How can an antibody grip a surface where acidic and basic side chains crowd around exposed aromatic rings? This site on a CENP-V/GFA domain-containing protein from Alphaproteobacteria spans strands and charged loops, and covering it means displacing water from polar groups. All structures and outcomes here are computed from models of the interface, not measured.

Target: MKGSCACGQVQVETRGEPYRVGVCHCMTCRKAHGAPFNFYAVFPPEAVTVSGEVIAFASTEKVRRFSCRNCGAPIYSTYFREDEFYVHPGSFDEIGAFTPTYELWTKRREPWLPAFPTCVSQFPESRQKWTRREPE

Starting antibody Fv: VH: QVQLVQSGAEVKKPGASVKVSCKASGYYFLSYDMNWVRQAPRQGLEWMGMIWPGNGKTRYAQKFKDRVTMTRDTSTSTVYMELSSLRSEDTAVYYCARDDAETPIGAAAYWGQGTLVTVSS VL: DIVMTQTPLSLSVTPGQPASISCRSSESLETERGANSLYWYLHKPGQPPQLLIYLAKRRVSGVPDRFSGSGSGTDFTLKISRVEAEDVGVYYCMQISLEADTFGGGTKVEIK

Here is the predicted structure of the unmutated complex.
Amino acid sequence: MKGSCACGQVQVETRGEPYRVGVCHCMTCRKAHGAPFNFYAVFPPEAVTVSGEVIAFASTEKVRRFSCRNCGAPIYSTYFREDEFYVHPGSFDEIGAFTPTYELWTKRREPWLPAFPTCVSQFPESRQKWTRREPE
Amino acid sequence: QVQLVQSGAEVKKPGASVKVSCKASGYYFLSYDMNWVRQAPRQGLEWMGMIWPGNGKTRYAQKFKDRVTMTRDTSTSTVYMELSSLRSEDTAVYYCARDDAETPIGAAAYWGQGTLVTVSS
Amino acid sequence: DIVMTQTPLSLSVTPGQPASISCRSSESLETERGANSLYWYLHKPGQPPQLLIYLAKRRVSGVPDRFSGSGSGTDFTLKISRVEAEDVGVYYCMQISLEADTFGGGTKVEIK
Repeated sequence: MKGSCACGQVQVETRGEPYRVGVCHCMTCRKAHGAPFNFYAVFPPEAVTVSGEVIAFASTEKVRRFSCRNCGAPIYSTYFREDEFYVHPGSFDEIGAFTPTYELWTKRREPWLPAFPTCVSQFPESRQKWTRREPE
Repeated sequence: QVQLVQSGAEVKKPGASVKVSCKASGYYFLSYDMNWVRQAPRQGLEWMGMIWPGNGKTRYAQKFKDRVTMTRDTSTSTVYMELSSLRSEDTAVYYCARDDAETPIGAAAYWGQGTLVTVSS
Repeated sequence: DIVMTQTPLSLSVTPGQPASISCRSSESLETERGANSLYWYLHKPGQPPQLLIYLAKRRVSGVPDRFSGSGSGTDFTLKISRVEAEDVGVYYCMQISLEADTFGGGTKVEIK
């Protein structure tokens, strides 16, 4: 899967299937993306290639978020000591390639936004127990 | 290209302090953690601590917590490590090392050339 | 802080033969999602340390494929399938945690 930032200077490519695809409504995700939720697909590091200049922001002690140095578009995030790259399907040229299966922090979901019909798992806050892959 | 250039060798007496600098270039200084690691003669590598230049937060190994201070100067893209109350066992080569932002791990992947600090009476 | 124990302390290897280095941690290095926070470095004479393996098994870009890492929990291994003259140096394992990073004591690899 191929995509880019808004200005085209950062390119992102993924290979194979993601571990999981999710949505997070938490305040940190909303503020990092300027949107009422963050939509992301999780891949192993070897499945993601990023080119062009990115800058990092440490949003928590565990989460580092990378954006285009020129236009500021969010590109991917990493999580402390995990072999997971969190990419954003909004960066990809192909629409409909990724379907979310779970939602986090649903107590922060906008009142007008219905639950995503493909999300069979919904969590009011963060999850207590993580799985690499989510049921579809 | 990522480059980390450290200050030159120093000779100190016991009880003094030393401040080693590490000037970064070739990347966005504020985005990556900077670690300090030392190696005493005929000994292994020893992690001393790290600083996040974006906000100045630090973490120190318990052994050094009361004697080490790490700071940064964002205008010169430089990190400093100051070790106080020096003892002869602090004789070592001191390295700064940046993590690899292209991996999800924070492990040091780019290293400075090292600075020899000798503590002798 | 987590204690890292390496064995052997040194290895003398005929060129072209395999080498194996063990690292044991005082606590499990397994993360919540099944990674292991274990890293391998090579420190060659006259050079800064070089990161070879991250998260126990993942090779850094540009590191030859004769290097491989394995293990989980508290027991980890670095293997060199065919030792070359350029592989001489001291190998260290290291763990990363929220409290502190710690290195193992090192394993010196020499050519016979």

Binder residues carry HC (heavy chain) or LC (light chain) and are numbered sequentially along each chain. Unprefixed residues are the target's. Each mutant is built on and compared with the template, the best design so far.

## Mutant 1

Q: HC Gly106 in CDR-H3 has no steady contact, while LC Ile96 in CDR-L3 touches Phe80 and hydrogen-bonds to Arg81 through its backbone. With HC Gly106→Tyr and LC Ile96→Val, is binding predicted to drop?

A: No, it is predicted to rise sharply, and this becomes the template. HC Tyr106 lies against Arg64, Tyr79 and Phe80 and hydrogen-bonds to Thr78. LC Val96 keeps the old contacts, so the ring filling vacant space probably matters more.

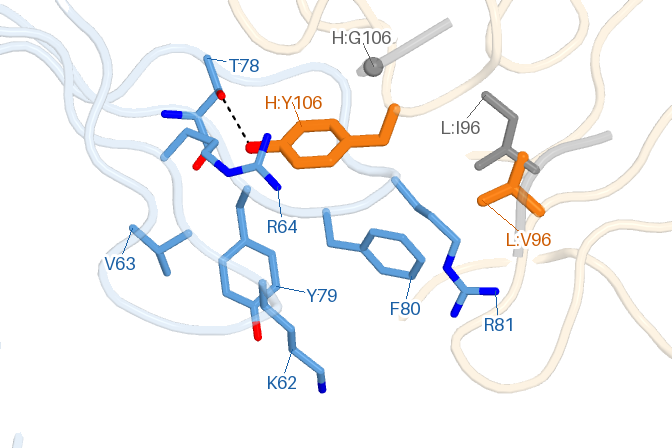
HC Gly106→Tyr and LC Ile96→Val near Arg64, Thr78 and Phe80, with old side chains gray, new ones orange and target residues blue. Only one of the repeated predictions is pictured each time, with dashes for its possible hydrogen bonds; the text counts only contacts that most of the models share.

## Mutant 2

Q: In CDR-L1, LC Glu32 touches Trp130 and bonds to Glu82 through its backbone, and LC Ser37 meets Arg81. Is LC Glu32→Tyr with LC Ser37→Gln a gain, a loss or neutral?

A: A large predicted loss. LC Gln37 bonds to Arg81's backbone, but LC Tyr32 loses the Glu82 bond and LC Val96 its Arg81 bond. Bulkier residues may unseat this target loop.

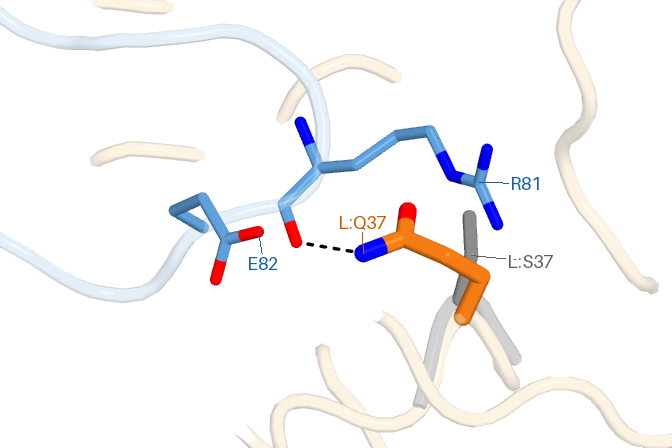
LC Ser37→Gln beside Arg81 and Glu82.

## Mutant 3

Q: HC Tyr32 in CDR-H1 touches Ala56, while LC Thr31 meets Arg81 and hydrogen-bonds to Glu82. True or false: HC Tyr32→Trp with LC Thr31→Trp boosts predicted affinity.

A: False; predicted affinity falls steeply. The complex cannot be modelled reliably, so no contacts explain why.

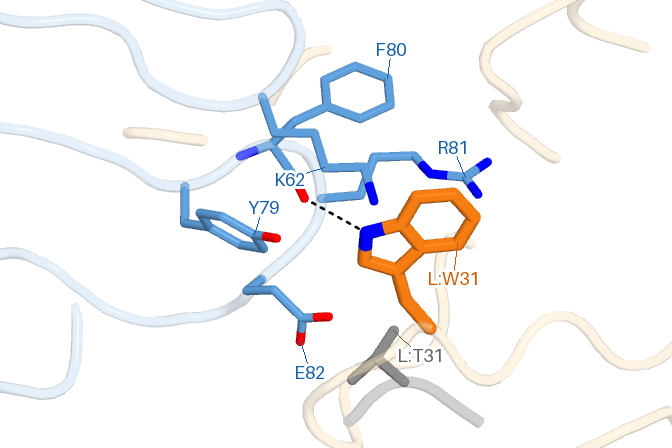
LC Thr31→Trp near Arg81 and Glu82.

## Mutant 4

Q: HC Ser31 hydrogen-bonds to Ala56's backbone. HC Glu102 touches Phe66, and its backbone bonds to Tyr76. Assume HC Ser31→Asp and HC Glu102→Trp. Is binding predicted to drop?

A: Yes, it is predicted to drop. HC Asp31 gains a salt bridge to Arg69 and HC Trp102 reaches Val54, apparently too little to repay the lost hydrogen bonds.

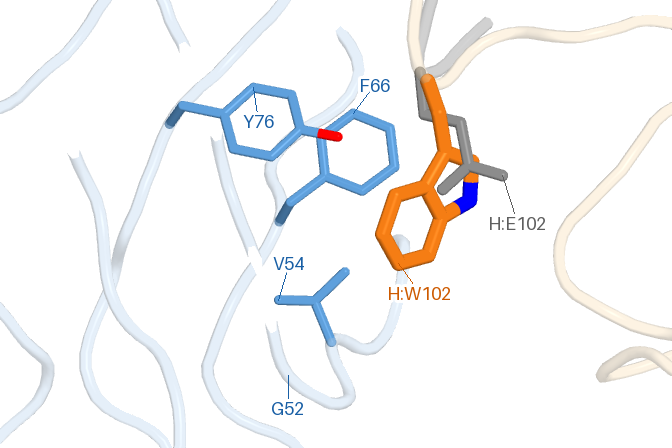
HC Glu102→Trp near Val54, Phe66 and Tyr76.

## Mutant 5

Q: LC Arg33 forms a salt bridge with Glu84, and LC Leu55 in CDR-L2 rests on Arg81 and Asp83. Is LC Arg33→Phe with LC Leu55→Asp a gain, a loss or neutral?

A: A large computed loss. LC Phe33 touches Glu84 without balancing its charge, and LC Asp55 sits beside Asp83. Both changes plausibly suit this acidic stretch poorly.

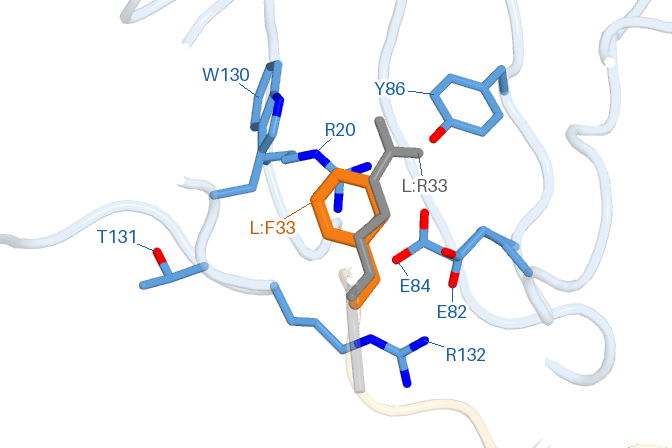
LC Arg33→Phe near Glu82, Glu84 and Trp130.

## Mutant 6

Q: HC Thr103 grazes Pro45 and Phe85, HC Tyr106 covers Thr78 through Phe80, and LC Thr31 meets Arg81 and Glu82. True or false: HC Thr103→Arg, HC Tyr106→Gly and LC Thr31→Ser together boost predicted affinity.

A: False; predicted affinity drops sharply. LC Ser31 keeps the Glu82 bond, but HC Gly106 loses the ring's contacts and HC Arg103 approaches Arg64. Lost packing and charge repulsion may both contribute.

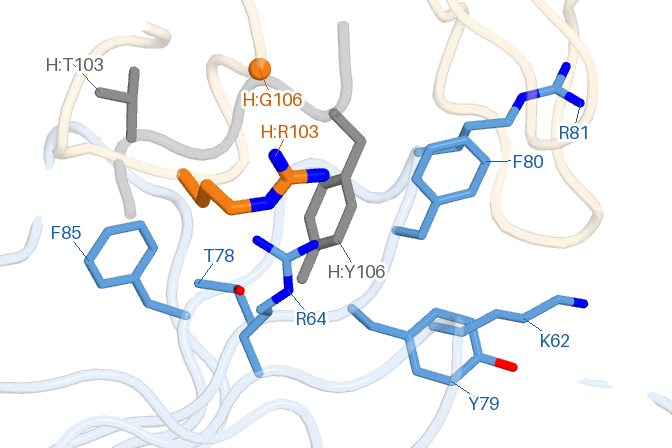
HC Tyr106→Gly and HC Thr103→Arg near Arg64, Thr78 and Phe80.

## Mutant 7

Q: HC Trp52 in CDR-H2 touches Glu61, while HC Asp99 has no steady partner on the target. With HC Trp52→Ile and HC Asp99→Val, is binding predicted to drop?

A: No, it is predicted to rise, and both changes join the template. HC Ile52 only brushes Arg64, and HC Val99 makes no lasting contact. The benefit may be indirect, as Arg81 now meets HC Tyr106 and hydrogen-bonds to LC Ser37.

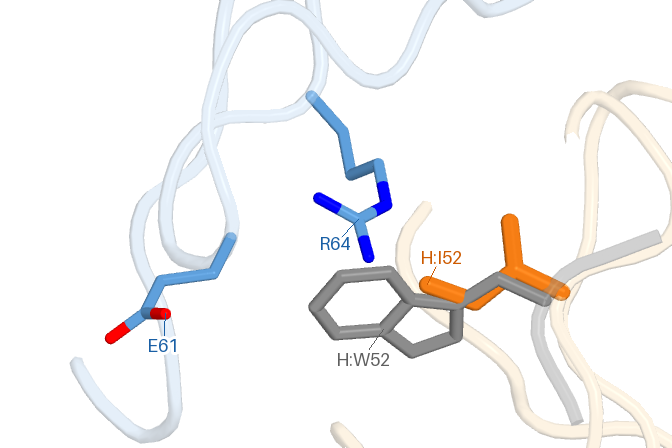
HC Trp52→Ile near Glu61 and Arg64.

## Mutant 8

Q: HC Tyr32 now touches Phe66, HC Tyr106 spans Thr78 through Arg81, and LC Ser97 grazes Phe80 and Arg81. Are HC Tyr32→Asp, HC Tyr106→Asp and LC Ser97→Gly together a gain, a loss or neutral?

A: A large predicted loss. HC Asp32 leaves Phe66, while HC Asp106 reaches Phe80 and Arg81 but forfeits Thr78. LC Gly97 stays peripheral. Small, charged side chains probably cannot replace the rings' broad packing.

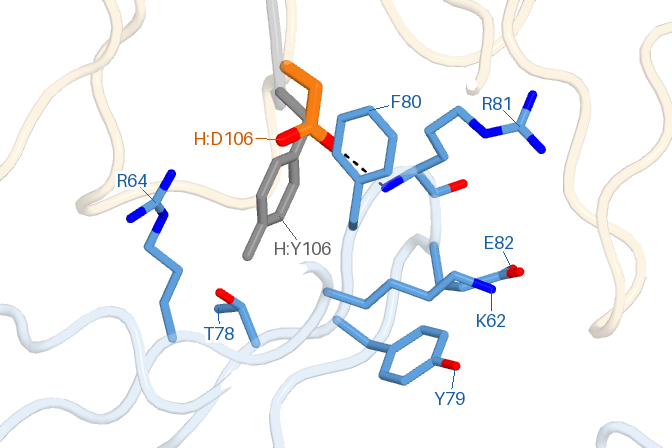
HC Tyr106→Asp near Thr78, Phe80 and Arg81.

## Mutant 9

Q: HC Tyr28 rests on Ile55, HC Thr103 skims Pro45 and Phe85, and HC Tyr106 bonds to Thr78. True or false: HC Tyr28→Phe, HC Thr103→Arg and HC Tyr106→Gly together boost predicted affinity.

A: False; predicted affinity goes down. HC Phe28 shifts to Arg69, and neither HC Arg103 nor HC Gly106 holds the target. HC Ala101 also loses its Thr78 bond, suggesting that CDR-H3 loosens.

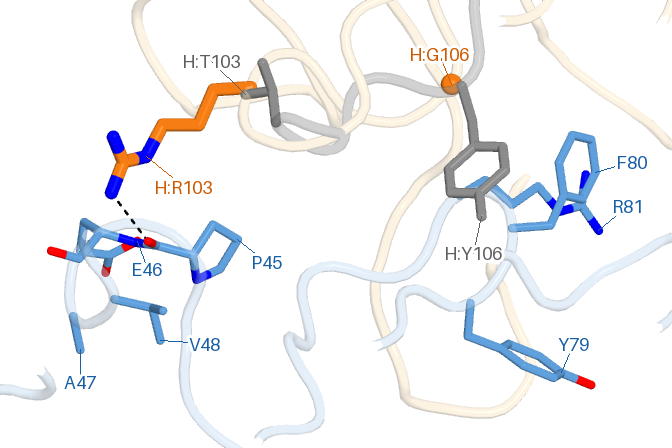
HC Tyr106→Gly and HC Thr103→Arg with Pro45, Tyr79 and Phe80.

## Mutant 10

Q: HC Tyr106 covers Thr78 through Arg81, LC Arg33 meets Glu82, Glu84 and Trp130, and LC Ser97 brushes Phe80. Assume HC Tyr106→Met, LC Arg33→Tyr and LC Ser97→His. Is binding predicted to drop?

A: Yes, it is predicted to drop steeply. LC Tyr33 hydrogen-bonds to Arg20 and LC His97 hardly engages, while HC Met106 retains only Phe80. Hydrophobicity alone seems insufficient there.

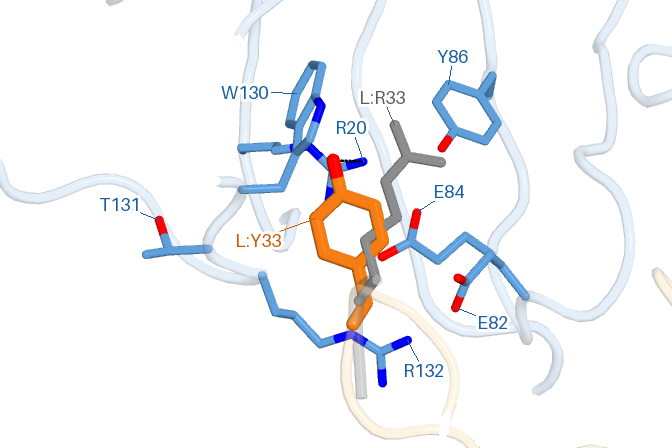
LC Arg33→Tyr near Arg20, Glu84 and Trp130.

## Mutant 11

Q: LC Arg33 bonds to Glu82 and Arg132 through its backbone, and LC Ser97 skims Phe80 and Arg81. Is LC Arg33→Phe with LC Ser97→Gln a gain, a loss or neutral?

A: A predicted loss. LC Gln97 remains marginal. LC Phe33 packs widely but lacks those bonds and a positive charge, which likely matters beside Glu82 and Glu84.

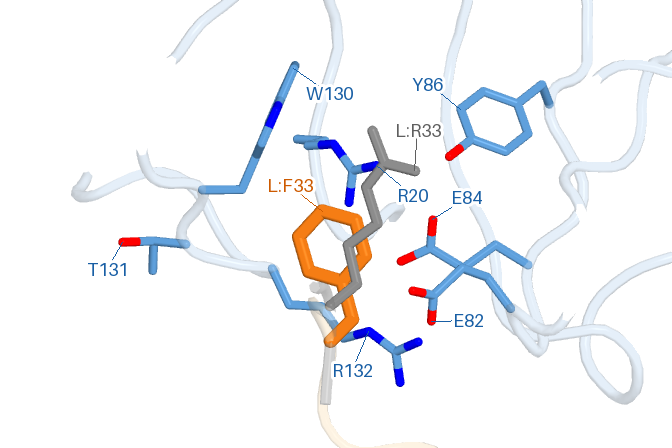
LC Arg33→Phe near Glu82, Glu84 and Arg132.

## Mutant 12

Q: HC Tyr28 touches Ile55, HC Ala101 meets Arg64 and bonds to Thr78, and LC Ala56 has no stable contact. True or false: HC Tyr28→His, HC Ala101→Val and LC Ala56→Ser together boost predicted affinity.

A: True, predicted affinity goes up, and this becomes the template. The contact partners are unchanged and do not explain the gain. Valine may fit more snugly against Arg64, but no change is tested alone.

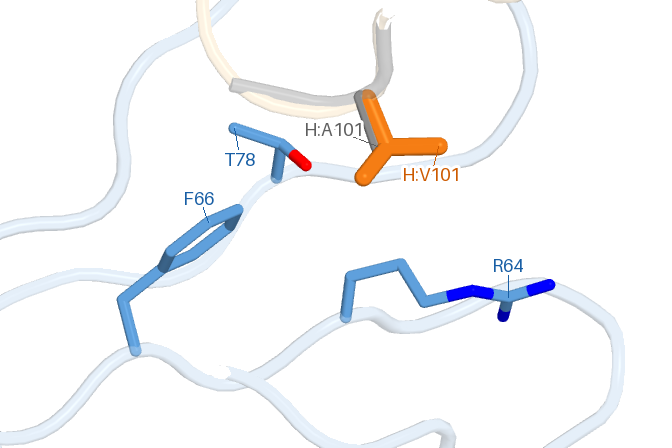
HC Ala101→Val near Arg64, Phe66 and Thr78.

## Mutant 13

Q: HC Glu102 engages Phe66 and Tyr76, while HC Tyr106 covers Thr78 through Arg81. With HC Glu102→Pro and HC Tyr106→Asp, is binding predicted to drop?

A: Yes, it is predicted to drop. HC Pro102 merely grazes Phe85, and HC Asp106 has no steady contact. HC Pro104 changes partners, suggesting a displaced loop.

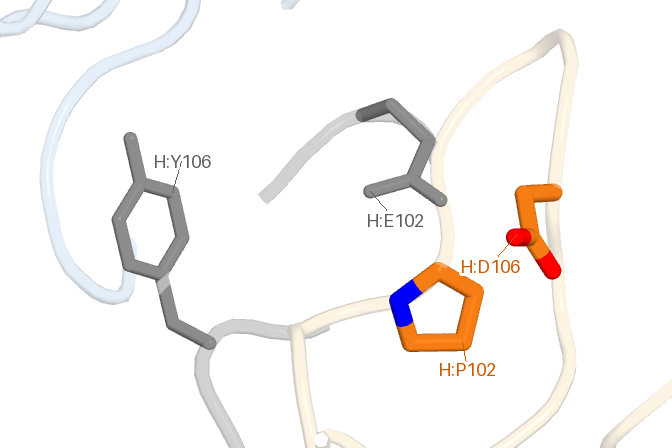
HC Tyr106→Asp and HC Glu102→Pro, with the old binder laid onto the new pose and no target residue near enough to draw.

## Mutant 14

Q: HC Leu30 brushes Ala56, and HC Tyr106 bonds to Thr78 amid broad packing. Is HC Leu30→Arg with HC Tyr106→Thr a gain, a loss or neutral?

A: A computed loss. HC Arg30 stays peripheral, and HC Thr106 touches only Phe80. Threonine offers a hydroxyl but probably lacks tyrosine's reach.

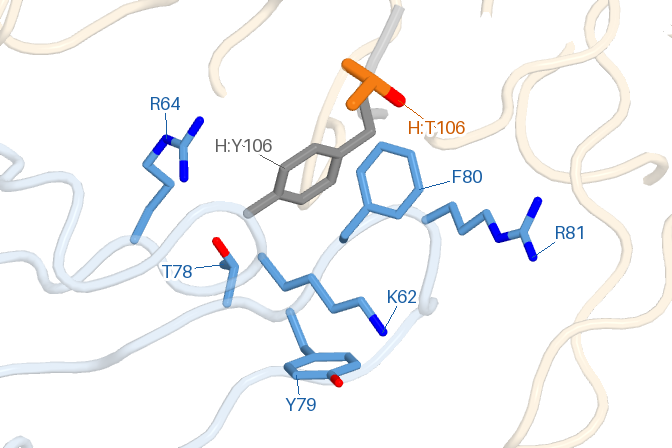
HC Tyr106→Thr near Arg64, Thr78 and Phe80.

## Mutant 15

Q: HC His28 rests on Ile55, and HC Glu102 engages Phe66 and Tyr76. True or false: HC His28→Tyr with HC Glu102→Pro boosts predicted affinity.

A: False; predicted affinity falls. Both positions keep their partners, and HC Tyr28 adds Arg69. However, HC Ser31 releases Ala56 and HC Tyr32 leaves Phe66, so CDR-H1 may be disturbed.

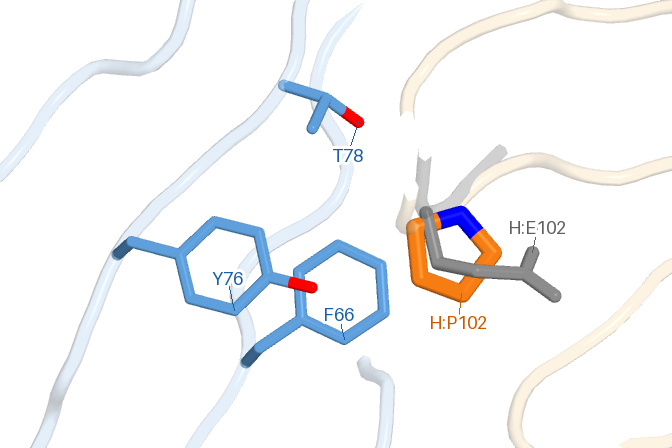
HC Glu102→Pro near Phe66, Tyr76 and Thr78.

## What this target wants

Mutant 12 is the overall best and is predicted to bind far better than the start. It carries HC Tyr28→His, HC Trp52→Ile, HC Asp99→Val, HC Ala101→Val, HC Gly106→Tyr, LC Ala56→Ser and LC Ile96→Val.

Its sequence: VH: QVQLVQSGAEVKKPGASVKVSCKASGYHFLSYDMNWVRQAPRQGLEWMGMIIPGNGKTRYAQKFKDRVTMTRDTSTSTVYMELSSLRSEDTAVYYCARVDVETPIYAAAYWGQGTLVTVSS VL: DIVMTQTPLSLSVTPGQPASISCRSSESLETERGANSLYWYLHKPGQPPQLLIYLSKRRVSGVPDRFSGSGSGTDFTLKISRVEAEDVGVYYCMQVSLEADTFGGGTKVEIK

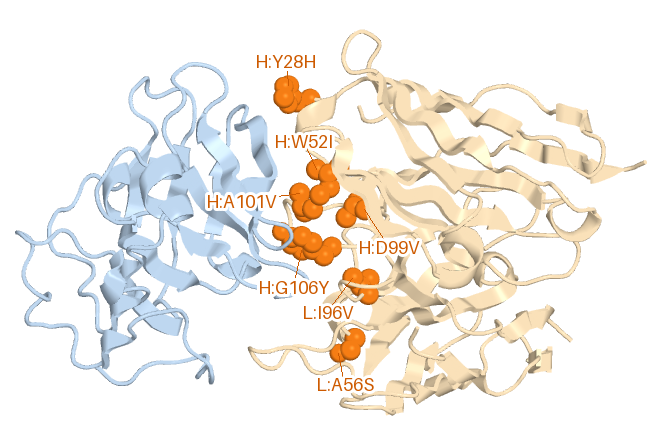
The final complex, with the target pale blue, the binder pale orange and side chains that differ from the start as orange spheres.

The predictions favor tyrosine at HC 106, where it packs against Arg64 and Tyr79 through Arg81 while hydrogen-bonding to Thr78. Nearby, they favor keeping the backbone bonds from HC Val101 to Thr78 and from HC Glu102 to Tyr76, along with HC Ser31 on Ala56 and HC Tyr32 on Phe66. Aliphatic LC Val96 and LC Leu98 cover Phe80.

The favored design also pairs charges: HC Asp33 with Arg64, LC Arg33 with Glu84, and LC Arg58 with Glu46 and Asp83. Small polar residues at LC 31 and LC 37 bond to Glu82 and Arg81.

Because the changes come in groups, individual blame is uncertain. Still, the predictions argue against replacing HC Tyr106 or HC Glu102, adding bulk to CDR-L1, trading LC Arg33 for an aromatic residue, or placing an acid beside Asp83.